# Mutating an antibody Fv against a DUF5615 domain-containing protein

The target was a DUF5615 domain-containing protein from Candidatus Lokiarchaeota archaeon.

Target sequence: MKFLLDENVPLSIKEIINKLGYETITLKDENKLGIKNGEVAELSIKKNAIIITLDSDFLSIKKELLERCKIIYIKLHPRDPKIIASIVQKYLDNAVNKLNNPGKIILSENEIRFESP

Starting Fv, numbered sequentially along each chain: VH: EVQLQESGPSLVKPSQTLSLTCSVTGDSVSSDLWSWIRKFPGNKLEYMGYINIFGRTLYHPSLKSRISITRDTSKNQYYLQLNSVTTEDTATYYCASFGPSVWGAGTTVTVSS VL: DIVLTQSPATLSVTPGDSVSLSCRASQSVSNLLHWYQQKSHESPRLLIKYATQLESGIPSRFSGSGSGTDFTLSINSVETEDFGMYFCQQANDWPDTFGGGTKLEIK

Predicted complex (target, then binder):
Amino acid sequence: MKFLLDENVPLSIKEIINKLGYETITLKDENKLGIKNGEVAELSIKKNAIIITLDSDFLSIKKELLERCKIIYIKLHPRDPKIIASIVQKYLDNAVNKLNNPGKIILSENEIRFESP
Amino acid sequence: EVQLQESGPSLVKPSQTLSLTCSVTGDSVSSDLWSWIRKFPGNKLEYMGYINIFGRTLYHPSLKSRISITRDTSKNQYYLQLNSVTTEDTATYYCASFGPSVWGAGTTVTVSS
Amino acid sequence: DIVLTQSPATLSVTPGDSVSLSCRASQSVSNLLHWYQQKSHESPRLLIKYATQLESGIPSRFSGSGSGTDFTLSINSVETEDFGMYFCQQANDWPDTFGGGTKLEIK
């Protein structure tokens, strides 16, 4: 299983996801920094990757794209990397199991919520 | 401030089990990812494996059949067991936090008859 | 496993010299490369994380650069306490691997 990390996801989170046994790609790795959320969604479909984002605006992209994407939104304010790491370690395996088909998962410090398209 | 200290035998005979303890102070053993790393004679370093905040482990493929990393949250310690050791397991063994950013002092273990 | 090749194996310098140490990966490790110093009879000390980020408490004469396969640790004006071994480590692909080290020694 492969993850596409939005540009605001800390590098420590990339390392932790890799240590959970998952492959990760970043927008920087793809030379695609600064592209819009719809373009990130298209890239995720092309790469067959689950998007990890901290950006709630990602949930407002075109409905046709949302229906084809697998999205993990980490809902956290402030965006403390240590707390993001805890959320990822706690829920990522469960989130992967729920995302066999397109959909979105909202992770917070103590909650995982699945929403189908 | 996080501090790590290894303890255990300095000499182990071939075919025995090497057992090491890492004592953690300044943080909880359940709040971070904790590693065992060893340095062989000749300065070769090997990342042996780790245990994460939920007790999930991942091991170096070459050690997978004989390594075990466990923890005891009540003692704030985590452990290395390496079964069926040979002289090639002679090394300095380090415990380390995530990164690794904090390393223990290291303990030298010789495997010899 | 990703092979990290460090060069040179030994670097002999006079205090005050500026030096660069190389770490080359057999395939891309993105920015997940760390640099450590290990002095005689001490444990390793993290200097640079994620290729370029200076660890807290490390002197600013240390810096890191590179991404992908080619990485450099630079020491501007070497001080006497800097002599010792330097290792790179990749954390992109499990198992994490280390380079063979560069010994920085007094000329």
């Amino acid at each position: 299983m492969k993850f596409l990390l939005d540009e605001n996801v800390p590098l420590s989170i990339k390392e932790i996801i890799n240590k959970l046994g998952y492959e990760t790609i970043t927008l920087k790795d793809e030379n695609k920094l600064g592209i819009k959320n719809g373009e990130v969604a298209e890239l995720s479909i092309k790469k067959n990757a689950i998007i990890i984002t901290l950006d709630s605006d990602f949930l407002s992209i075109k409905k046709e794209l949302l229906e084809r994407c697998k999205i993990i939104y980490i809902k956290l304010h402030p965006r403390d990397p240590k707390i993001i790491a805890s959320i990822v370690q706690k829920y990522l395996d469960n989130a992967v199991n729920k995302l066999n088909n397109p959909g979105k998962i909202i992770l917070s410090e103590n909650e995982i919520r699945f929403e189908s398209p | 401030e996080v501090q790590l200290q290894e303890s255990g035998p300095s000499l182990v005979k071939p075919s025995q089990t090497l057992s090491l303890t890492c004592s953690v102070t300044g943080d909880s053993v359940s709040s971070d990812l904790w590693s065992w790393i060893r340095k062989f004679p000749g300065n070769k370093l090997e990342y042996m494996g780790y245990i994460n905040i939920f007790g999930r482990t991942l091991y170096h493929p070459s050690l997978k059949s004989r390594i075990s990393i466990t923890r005891d949250t009540s003692k704030n310690q985590y452990y290395l067991q390496l079964n069926s050791v040979t002289t090639e397991d002679t090394a300095t063994y380090y415990c380390a936090s995530f990164g690794p950013s904090v390393w223990g002092a290291g303990t030298t273990v010789t495997v010899s008859s | 496993d990703i092979v990290l090749t460090q060069s040179p194996a030994t670097l002999s310098v006079t205090p005050g010299d500026s030096v660069s140490l190389s770490c080359r990966a057999s395939q891309s490790v993105s920015n997940l490369l760390h640099w450590y110093q290990q002095k005689s009879h001490e444990s390793p000390r993290l200097l640079i994380k994620y290729a370029t980020q200076l660890e807290s408490g490390i002197p600013s004469r240390f810096s890191g650069s590179g991404s992908g396969t080619d990485f450099t640790l630079s020491i501007n004006s070497v001080e006497t306490e800097d002599f010792g071994m330097y290792f790179c480590q990749q954390a992109n692909d499990w198992p994490d691997t280390f380079g063979g080290g560069t010994k920085l020694e007094i000329k």

Every structure and effect described here was computed, and none was confirmed by experiment.

## Heavy-chain R to L at position 56 and P to D at position 100

Heavy-chain R56, in CDR-H2, formed a salt bridge with target D93, while P100, in CDR-H3, had no lasting contact. When predicted binding was examined for this mutant, the result was a large gain over the starting design.

L56 lay against target Q89 and K90, and heavy-chain I53 gained a backbone hydrogen bond to target S86. D100 made no lasting contact. Leucine may have suited the hydrocarbon stems of Q89 and K90, but neither mutation was tested alone. Both entered the working design.

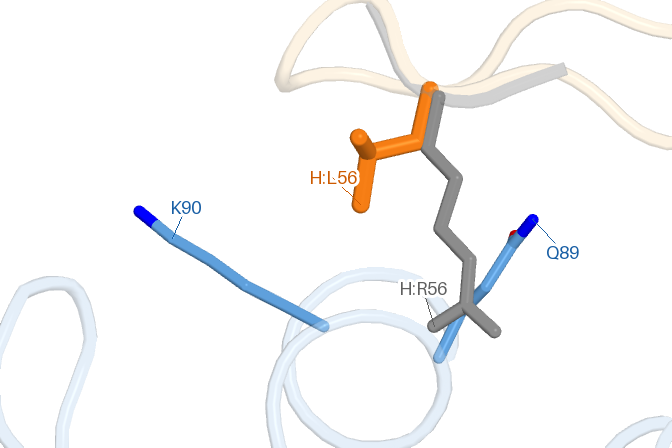
Heavy-chain R to L at position 56 by target Q89 and K90, with the old side chain gray, the new one orange and target residues blue. Dashes in these pictures mark polar contacts in a single prediction; the text counts only contacts that most of the models share.

## Light-chain Y to T at position 50

Light-chain Y50, in CDR-L2, rested against target L11 and hydrogen-bonded to E15 and the backbone of S12. In the mutant, the modelled interaction was greatly weakened.

The Fv adopted a different pose, with T50 against target P78. Threonine kept a hydroxyl but probably lacked the reach to replace the ring's contacts. The working design retained tyrosine.

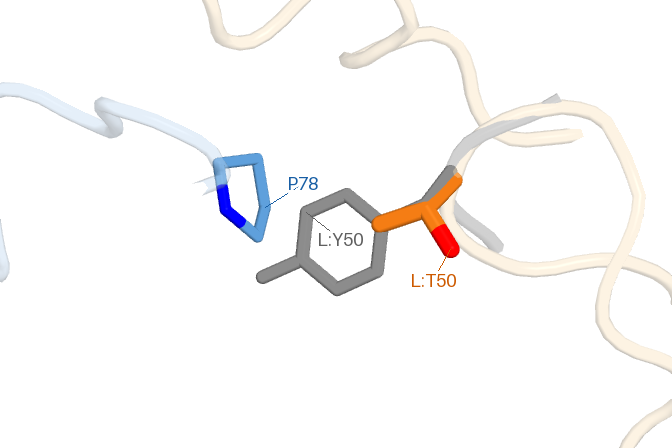
Light-chain Y to T at position 50, with target P78.

## Heavy-chain I to D at position 53 and light-chain Y to V at position 50

Heavy-chain I53, in CDR-H2, touched target K82 and I83 and hydrogen-bonded through its backbone to S86. Light-chain Y50 engaged target L11, S12 and E15. Basically, the pair pushed predicted binding far downward.

The pose changed again: D53 only grazed target S86, and V50 met P78. Losing the tyrosine may have sufficed, as with threonine, so the aspartate's share was unknown. Neither mutation was kept.

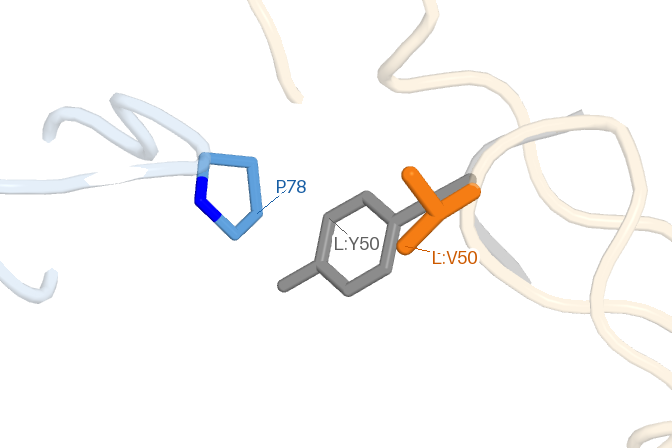
Light-chain Y to V at position 50, with target P78.

## Heavy-chain Y to N at position 50

The heavy chain's own Y50, in CDR-H2, leaned on target Q89 and hydrogen-bonded to it. When it came to asparagine here, predicted binding got worse.

N50 had no stable contact, and the backbone hydrogen bond from heavy-chain T57 to target Q89 disappeared too. Asparagine could form hydrogen bonds but was probably too short to span the gap. Tyrosine stayed.

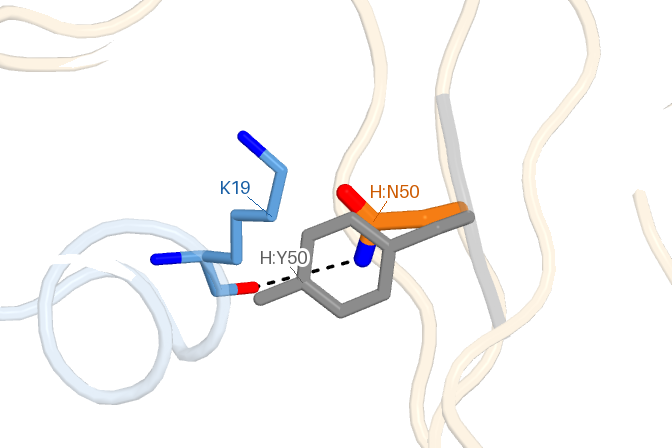
Heavy-chain Y to N at position 50, with target K19.

## Heavy-chain G to F at position 99

Heavy-chain G99, in CDR-H3, had no side chain and no persistent contact with the target. Predicted binding with phenylalanine was improved.

F99 nestled against target S12, P81, K82 and A85. Heavy-chain F98 gave up target S12 and gained E15 and K19, while heavy-chain D100 formed a salt bridge with target K82. The ring apparently filled unused space lined largely by nonpolar atoms. F99 joined L56 and D100 in the working design.

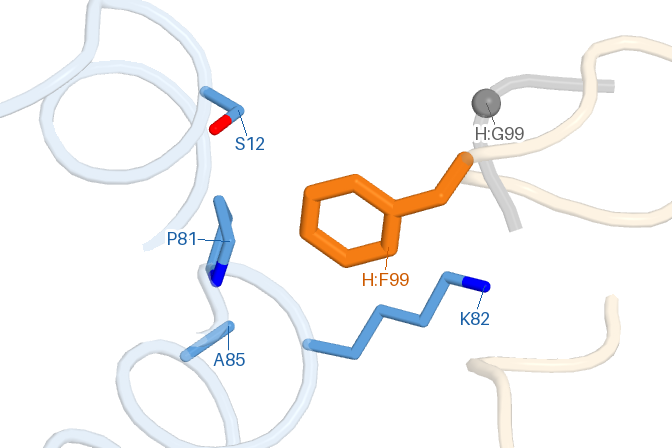
Heavy-chain G to F at position 99, with target S12, P81, K82 and A85.

## Heavy-chain D to M at position 32 and light-chain A to T at position 91

Heavy-chain D32, in CDR-H1, touched target K82, and light-chain A91, in CDR-L3, touched target E15. The predicted result was a large loss relative to the working design.

Both contacts survived, and T91 even added a hydrogen bond to E15. However, heavy-chain L56 and T57 lost target Q89, and light-chain N92 lost its backbone hydrogen bond to target N18. Added bulk at either site may have shifted the fit. Both mutations were dropped.

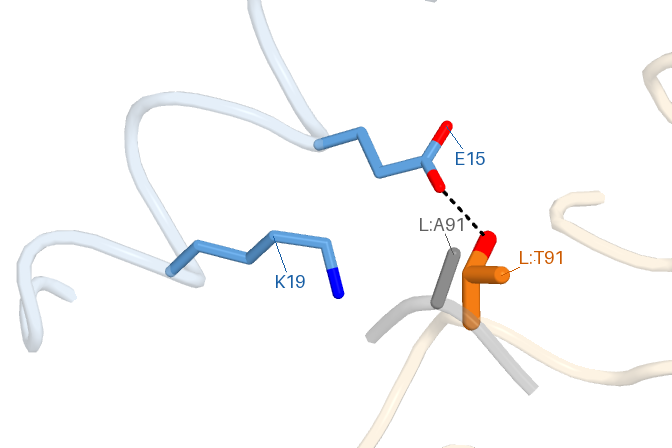
Light-chain A to T at position 91, with target E15 and K19.

## Heavy-chain Y to R at position 50

Heavy-chain Y50 now contacted target I16 as well as Q89, its hydrogen-bond partner. In the arginine mutant, the modelled interaction was much weaker.

R50 found no steady partner, and heavy-chain F98 lost target K19. Length alone was evidently insufficient: a flexible, charged chain probably could not replace a flat ring beside I16. The mutation was discarded.

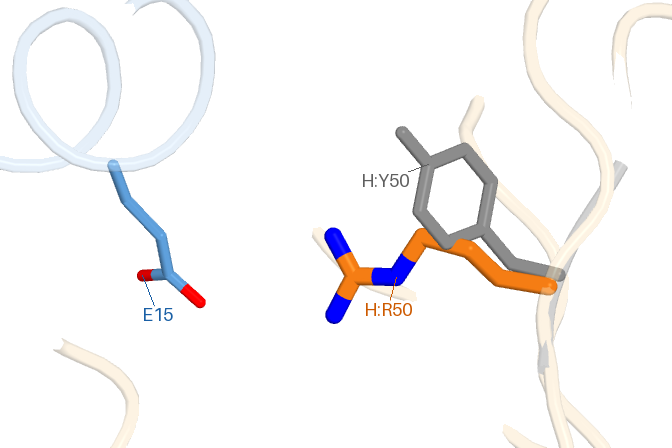
Heavy-chain Y to R at position 50, with target E15.

## Heavy-chain L to S at position 58

Heavy-chain L58, in CDR-H2, lay against target K19. Serine pushed predicted binding downward.

S58 merely brushed target Q89, and heavy-chain F54 lost target I87. Heavy-chain Y50 picked up K19 and the light chain gained hydrogen bonds, but these did not compensate. Leucine probably gave the lysine's hydrocarbon stem better cover, and it was retained.

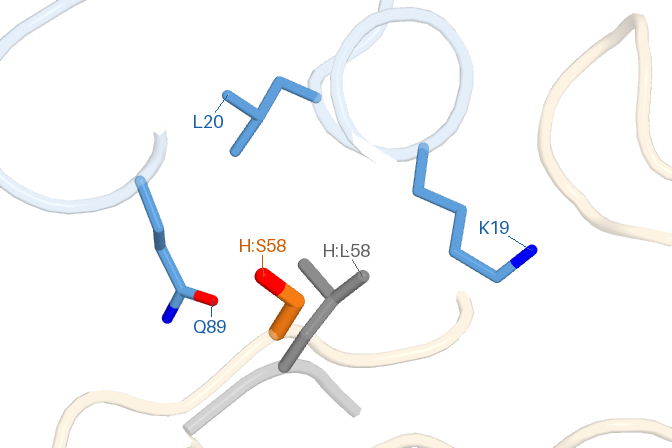
Heavy-chain L to S at position 58, with target K19, L20 and Q89.

## Heavy-chain D to N at position 27 and L to W at position 33

In CDR-H1, heavy-chain D27 grazed target K82, while L33 lightly touched target I16, K82, A85 and S86. With these mutations, predicted binding got much worse.

The Fv took a different pose, with W33 against target K82, I83 and S86, and N27 without a stable contact. Tryptophan may have been too large for the original fit, although the lost charge could also have mattered. Neither was adopted.

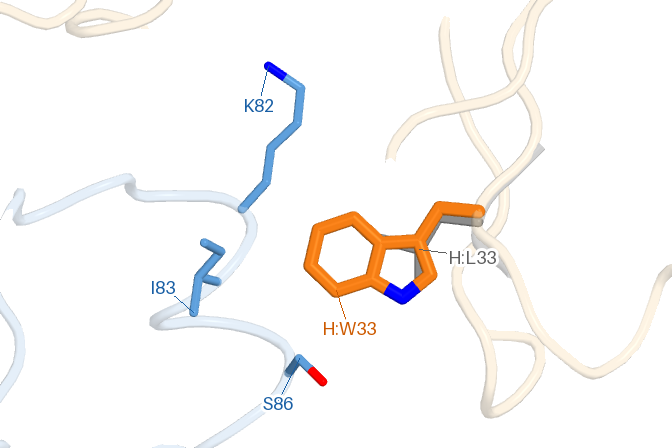
Heavy-chain L to W at position 33, with target K82, I83 and S86.

## Light-chain S to G at position 30 and N to R at position 31

These light-chain CDR-L1 residues made only glancing contacts, S30 with target K14 and D29, and N31 with target L11 and K14. Predicted binding was severely impaired.

The mutant could not be placed reliably on the target, so contacts offered no explanation. Repulsion between R31 and target K14, or a looser loop with glycine, remained conjecture. The working design was unchanged.

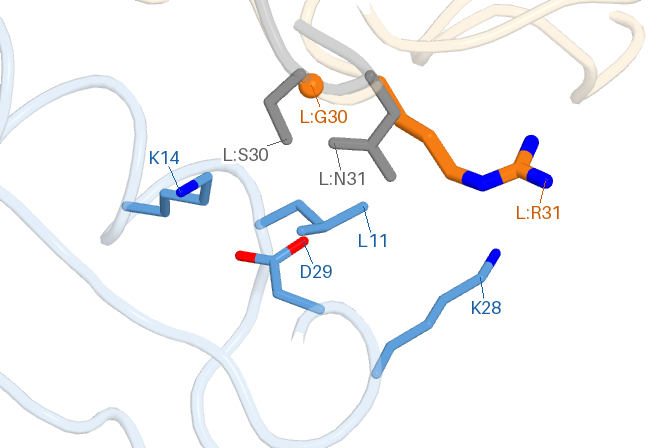
Light-chain S to G at position 30 and N to R at position 31, overlaid on the earlier pose with target L11, K14, K28 and D29.

## Heavy-chain D to N at position 32

Heavy-chain D32 sat against target K82. For the asparagine mutant, the predicted result was approximate parity with the working design.

N32 kept that contact and heavy-chain L33 gained one with K82, while heavy-chain D100 lost its salt bridge to the same lysine. Neither the charge at position 32 nor that bridge seemed essential. With no clear gain, aspartate remained.

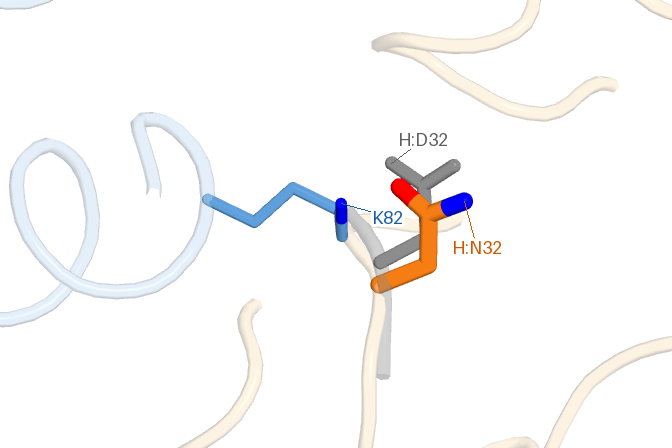
Heavy-chain D to N at position 32, with target K82.

## Heavy-chain F to Y at position 54 and F to L at position 98

Heavy-chain F54, in CDR-H2, covered target S86, I87, K90 and E109, while F98, in CDR-H3, covered target E15, I16 and K19. In this mutant, the modelled interaction was sharply weakened.

Y54 touched target S86, Q89 and K90 but missed I87 and E109. L98 met only target K82, and light-chain Y50 lost its hydrogen bond to target E15. Either mutation could have disrupted a close aromatic fit, and both phenylalanines stayed.

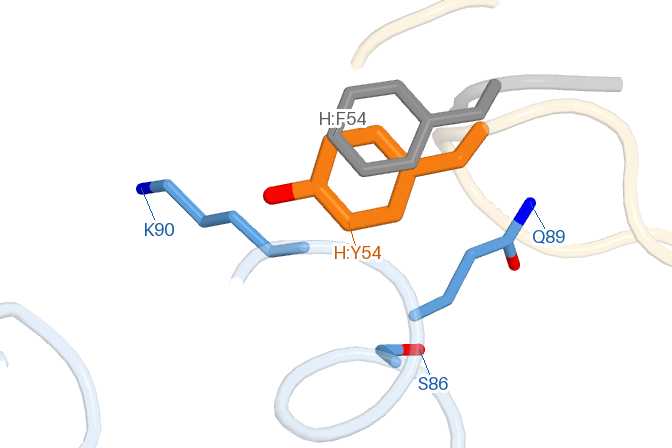
Heavy-chain F to Y at position 54, with target S86, Q89 and K90.

## Light-chain A to H at position 91

The methyl group of light-chain A91 rested against target E15. Histidine drove predicted binding steeply downward.

H91 still touched E15. Light-chain D96 moved away from that like-charged residue, which should have eased repulsion, while heavy-chain F54 lost target E109. These contacts explained little, though crowding would also fit the earlier threonine mutant. Alanine was kept.

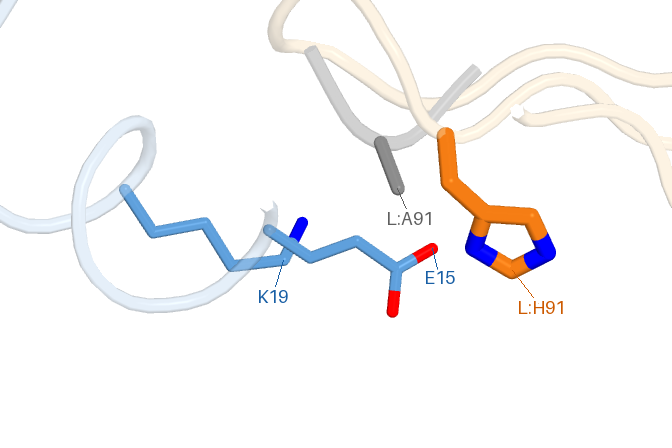
Light-chain A to H at position 91, with target E15 and K19.

## Heavy-chain Y to Q at position 50 and light-chain N to I at position 92

Heavy-chain Y50 engaged target I16 and Q89. Light-chain N92, in CDR-L3, hydrogen-bonded to target N18 through both backbone and side chain. For this pair, predicted binding got worse.

Q50 touched target K19 instead, and I92 scarcely reached N18. Each mutation removed hydrogen bonding, so either could have contributed. Neither was carried forward.

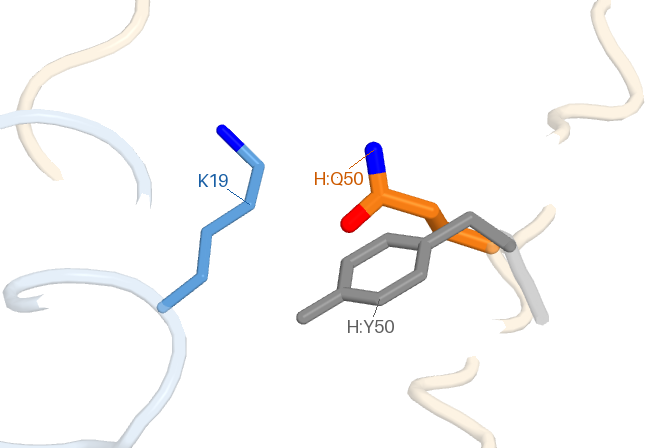
Heavy-chain Y to Q at position 50, with target K19.

## Heavy-chain Y to R at position 50 and F to Y at position 54

Heavy-chain Y50 met target I16 and Q89, while F54 met target S86, I87, K90 and E109. Predicted binding under these mutations was strongly impaired.

R50 lay against target K19. Y54 hydrogen-bonded to the backbone of target S86 but again missed I87 and E109. Arginine alone had already been very costly, so the tyrosine's effect remained unresolved. Both were set aside.

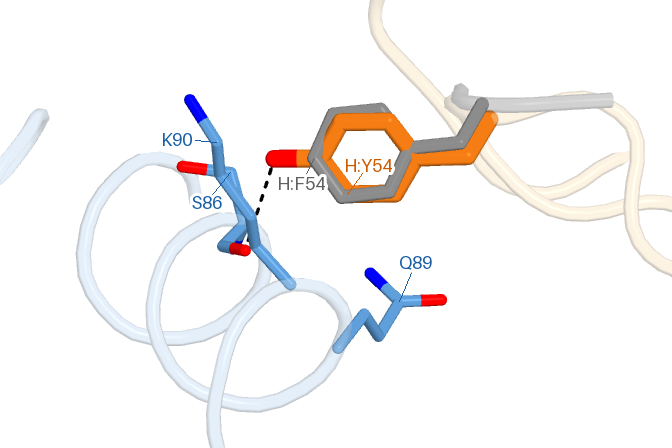
Heavy-chain F to Y at position 54, with target S86, Q89 and K90.

## Heavy-chain F to Y at positions 98 and 99

Heavy-chain F98 contacted target E15, I16 and K19, and F99 contacted target S12, P81, K82 and A85. The predicted result was a large loss against the working design.

Y98 gained a hydrogen bond to E15 but lost I16, and Y99 lost P81. One or both hydroxyls probably fitted poorly against these nonpolar surfaces. The phenylalanines were retained.

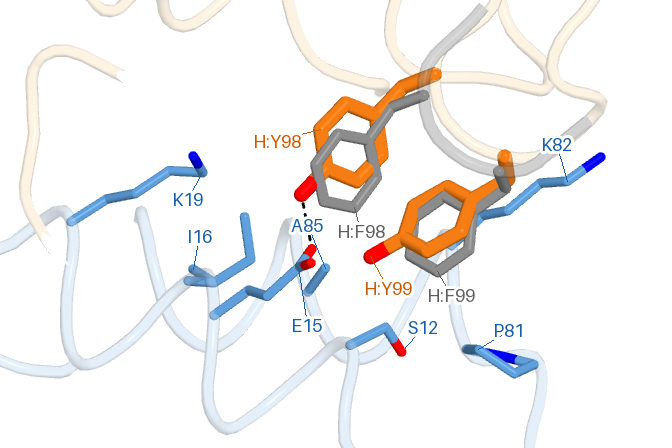
Heavy-chain F to Y at positions 98 and 99, with target S12, E15, I16, K19, P81, K82 and A85.

## Heavy-chain F to T at position 54

Heavy-chain F54 stretched across target S86, I87, K90 and E109. In the threonine mutant, the modelled interaction was weakened.

T54 only skimmed S86, and heavy-chain N52 and I53 lost their contacts with that serine. The ring probably both covered this patch and steadied its loop. F54 stayed.

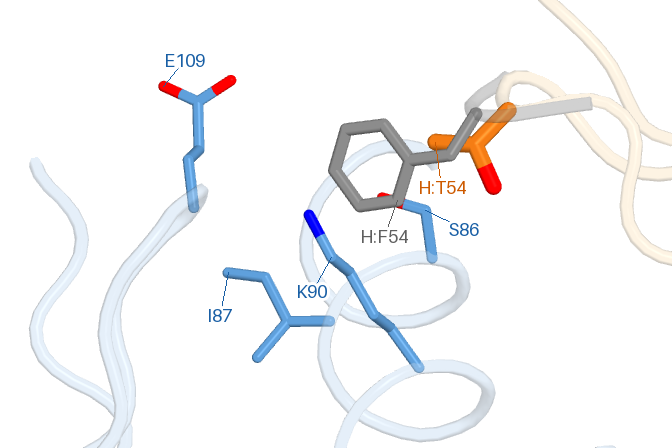
Heavy-chain F to T at position 54, with target S86, I87, K90 and E109.

## Heavy-chain S to A at position 101 and light-chain A to G at position 91

Heavy-chain S101, in CDR-H3, had no lasting contact, while light-chain A91 touched target E15. Basically, the pair left predicted binding about where it was.

A101 likewise made no stable contact, and G91 just brushed target E15 and K19. Light-chain L32 and H34 gained contacts with E15, perhaps offsetting the missing methyl. Neither mutation was adopted.

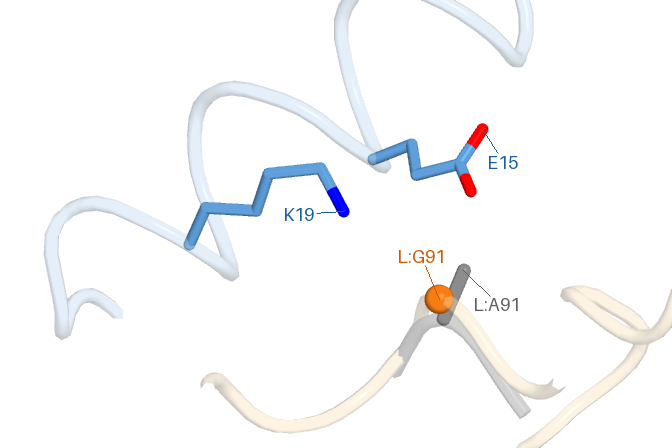
Light-chain A to G at position 91, with target E15 and K19.

## The final design and the target's preferences

The best design carried three heavy-chain mutations: R to L at position 56, G to F at position 99 and P to D at position 100. Its interface was confidently modelled, and its predicted binding far exceeded the starting design's.

Final sequence: VH: EVQLQESGPSLVKPSQTLSLTCSVTGDSVSSDLWSWIRKFPGNKLEYMGYINIFGLTLYHPSLKSRISITRDTSKNQYYLQLNSVTTEDTATYYCASFFDSVWGAGTTVTVSS VL: DIVLTQSPATLSVTPGDSVSLSCRASQSVSNLLHWYQQKSHESPRLLIKYATQLESGIPSRFSGSGSGTDFTLSINSVETEDFGMYFCQQANDWPDTFGGGTKLEIK

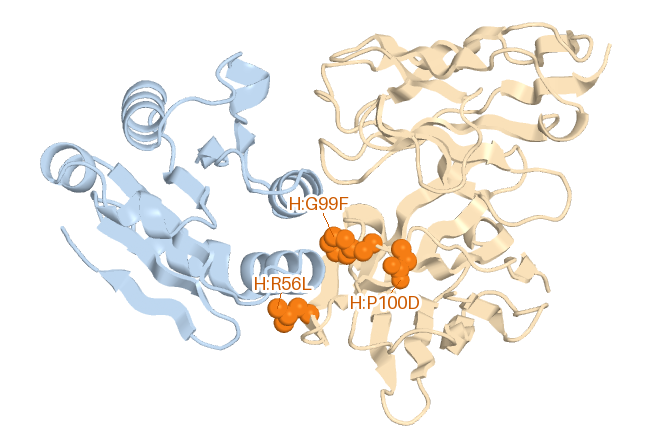
The final complex, with the target pale blue, the binder pale orange and side chains differing from the start as orange spheres.

The predictions favored aromatic and nonpolar cover over the target's helices, including the stems of its lysines. On the heavy chain, that meant Y50 against target I16 and Q89, F54 over I87 and K90, L58 against K19, and F99 beside P81 and A85. Heavy-chain L56 and F98 fitted this pattern, though neither was tested alone.

On the light chain, the predictions favored Y50 for its reach to target L11, S12 and E15, and a small residue at position 91. Light-chain N92 and D96 supplied polar contacts to target N18 and K19, whose separate value was untested.

They disfavored shrinking the contact rings, placing arginine at heavy-chain position 50, enlarging light-chain position 91, and adding hydroxyls to both CDR-H3 phenylalanines. An extra hydrogen bond offered no assurance of better predicted binding when the surrounding fit suffered.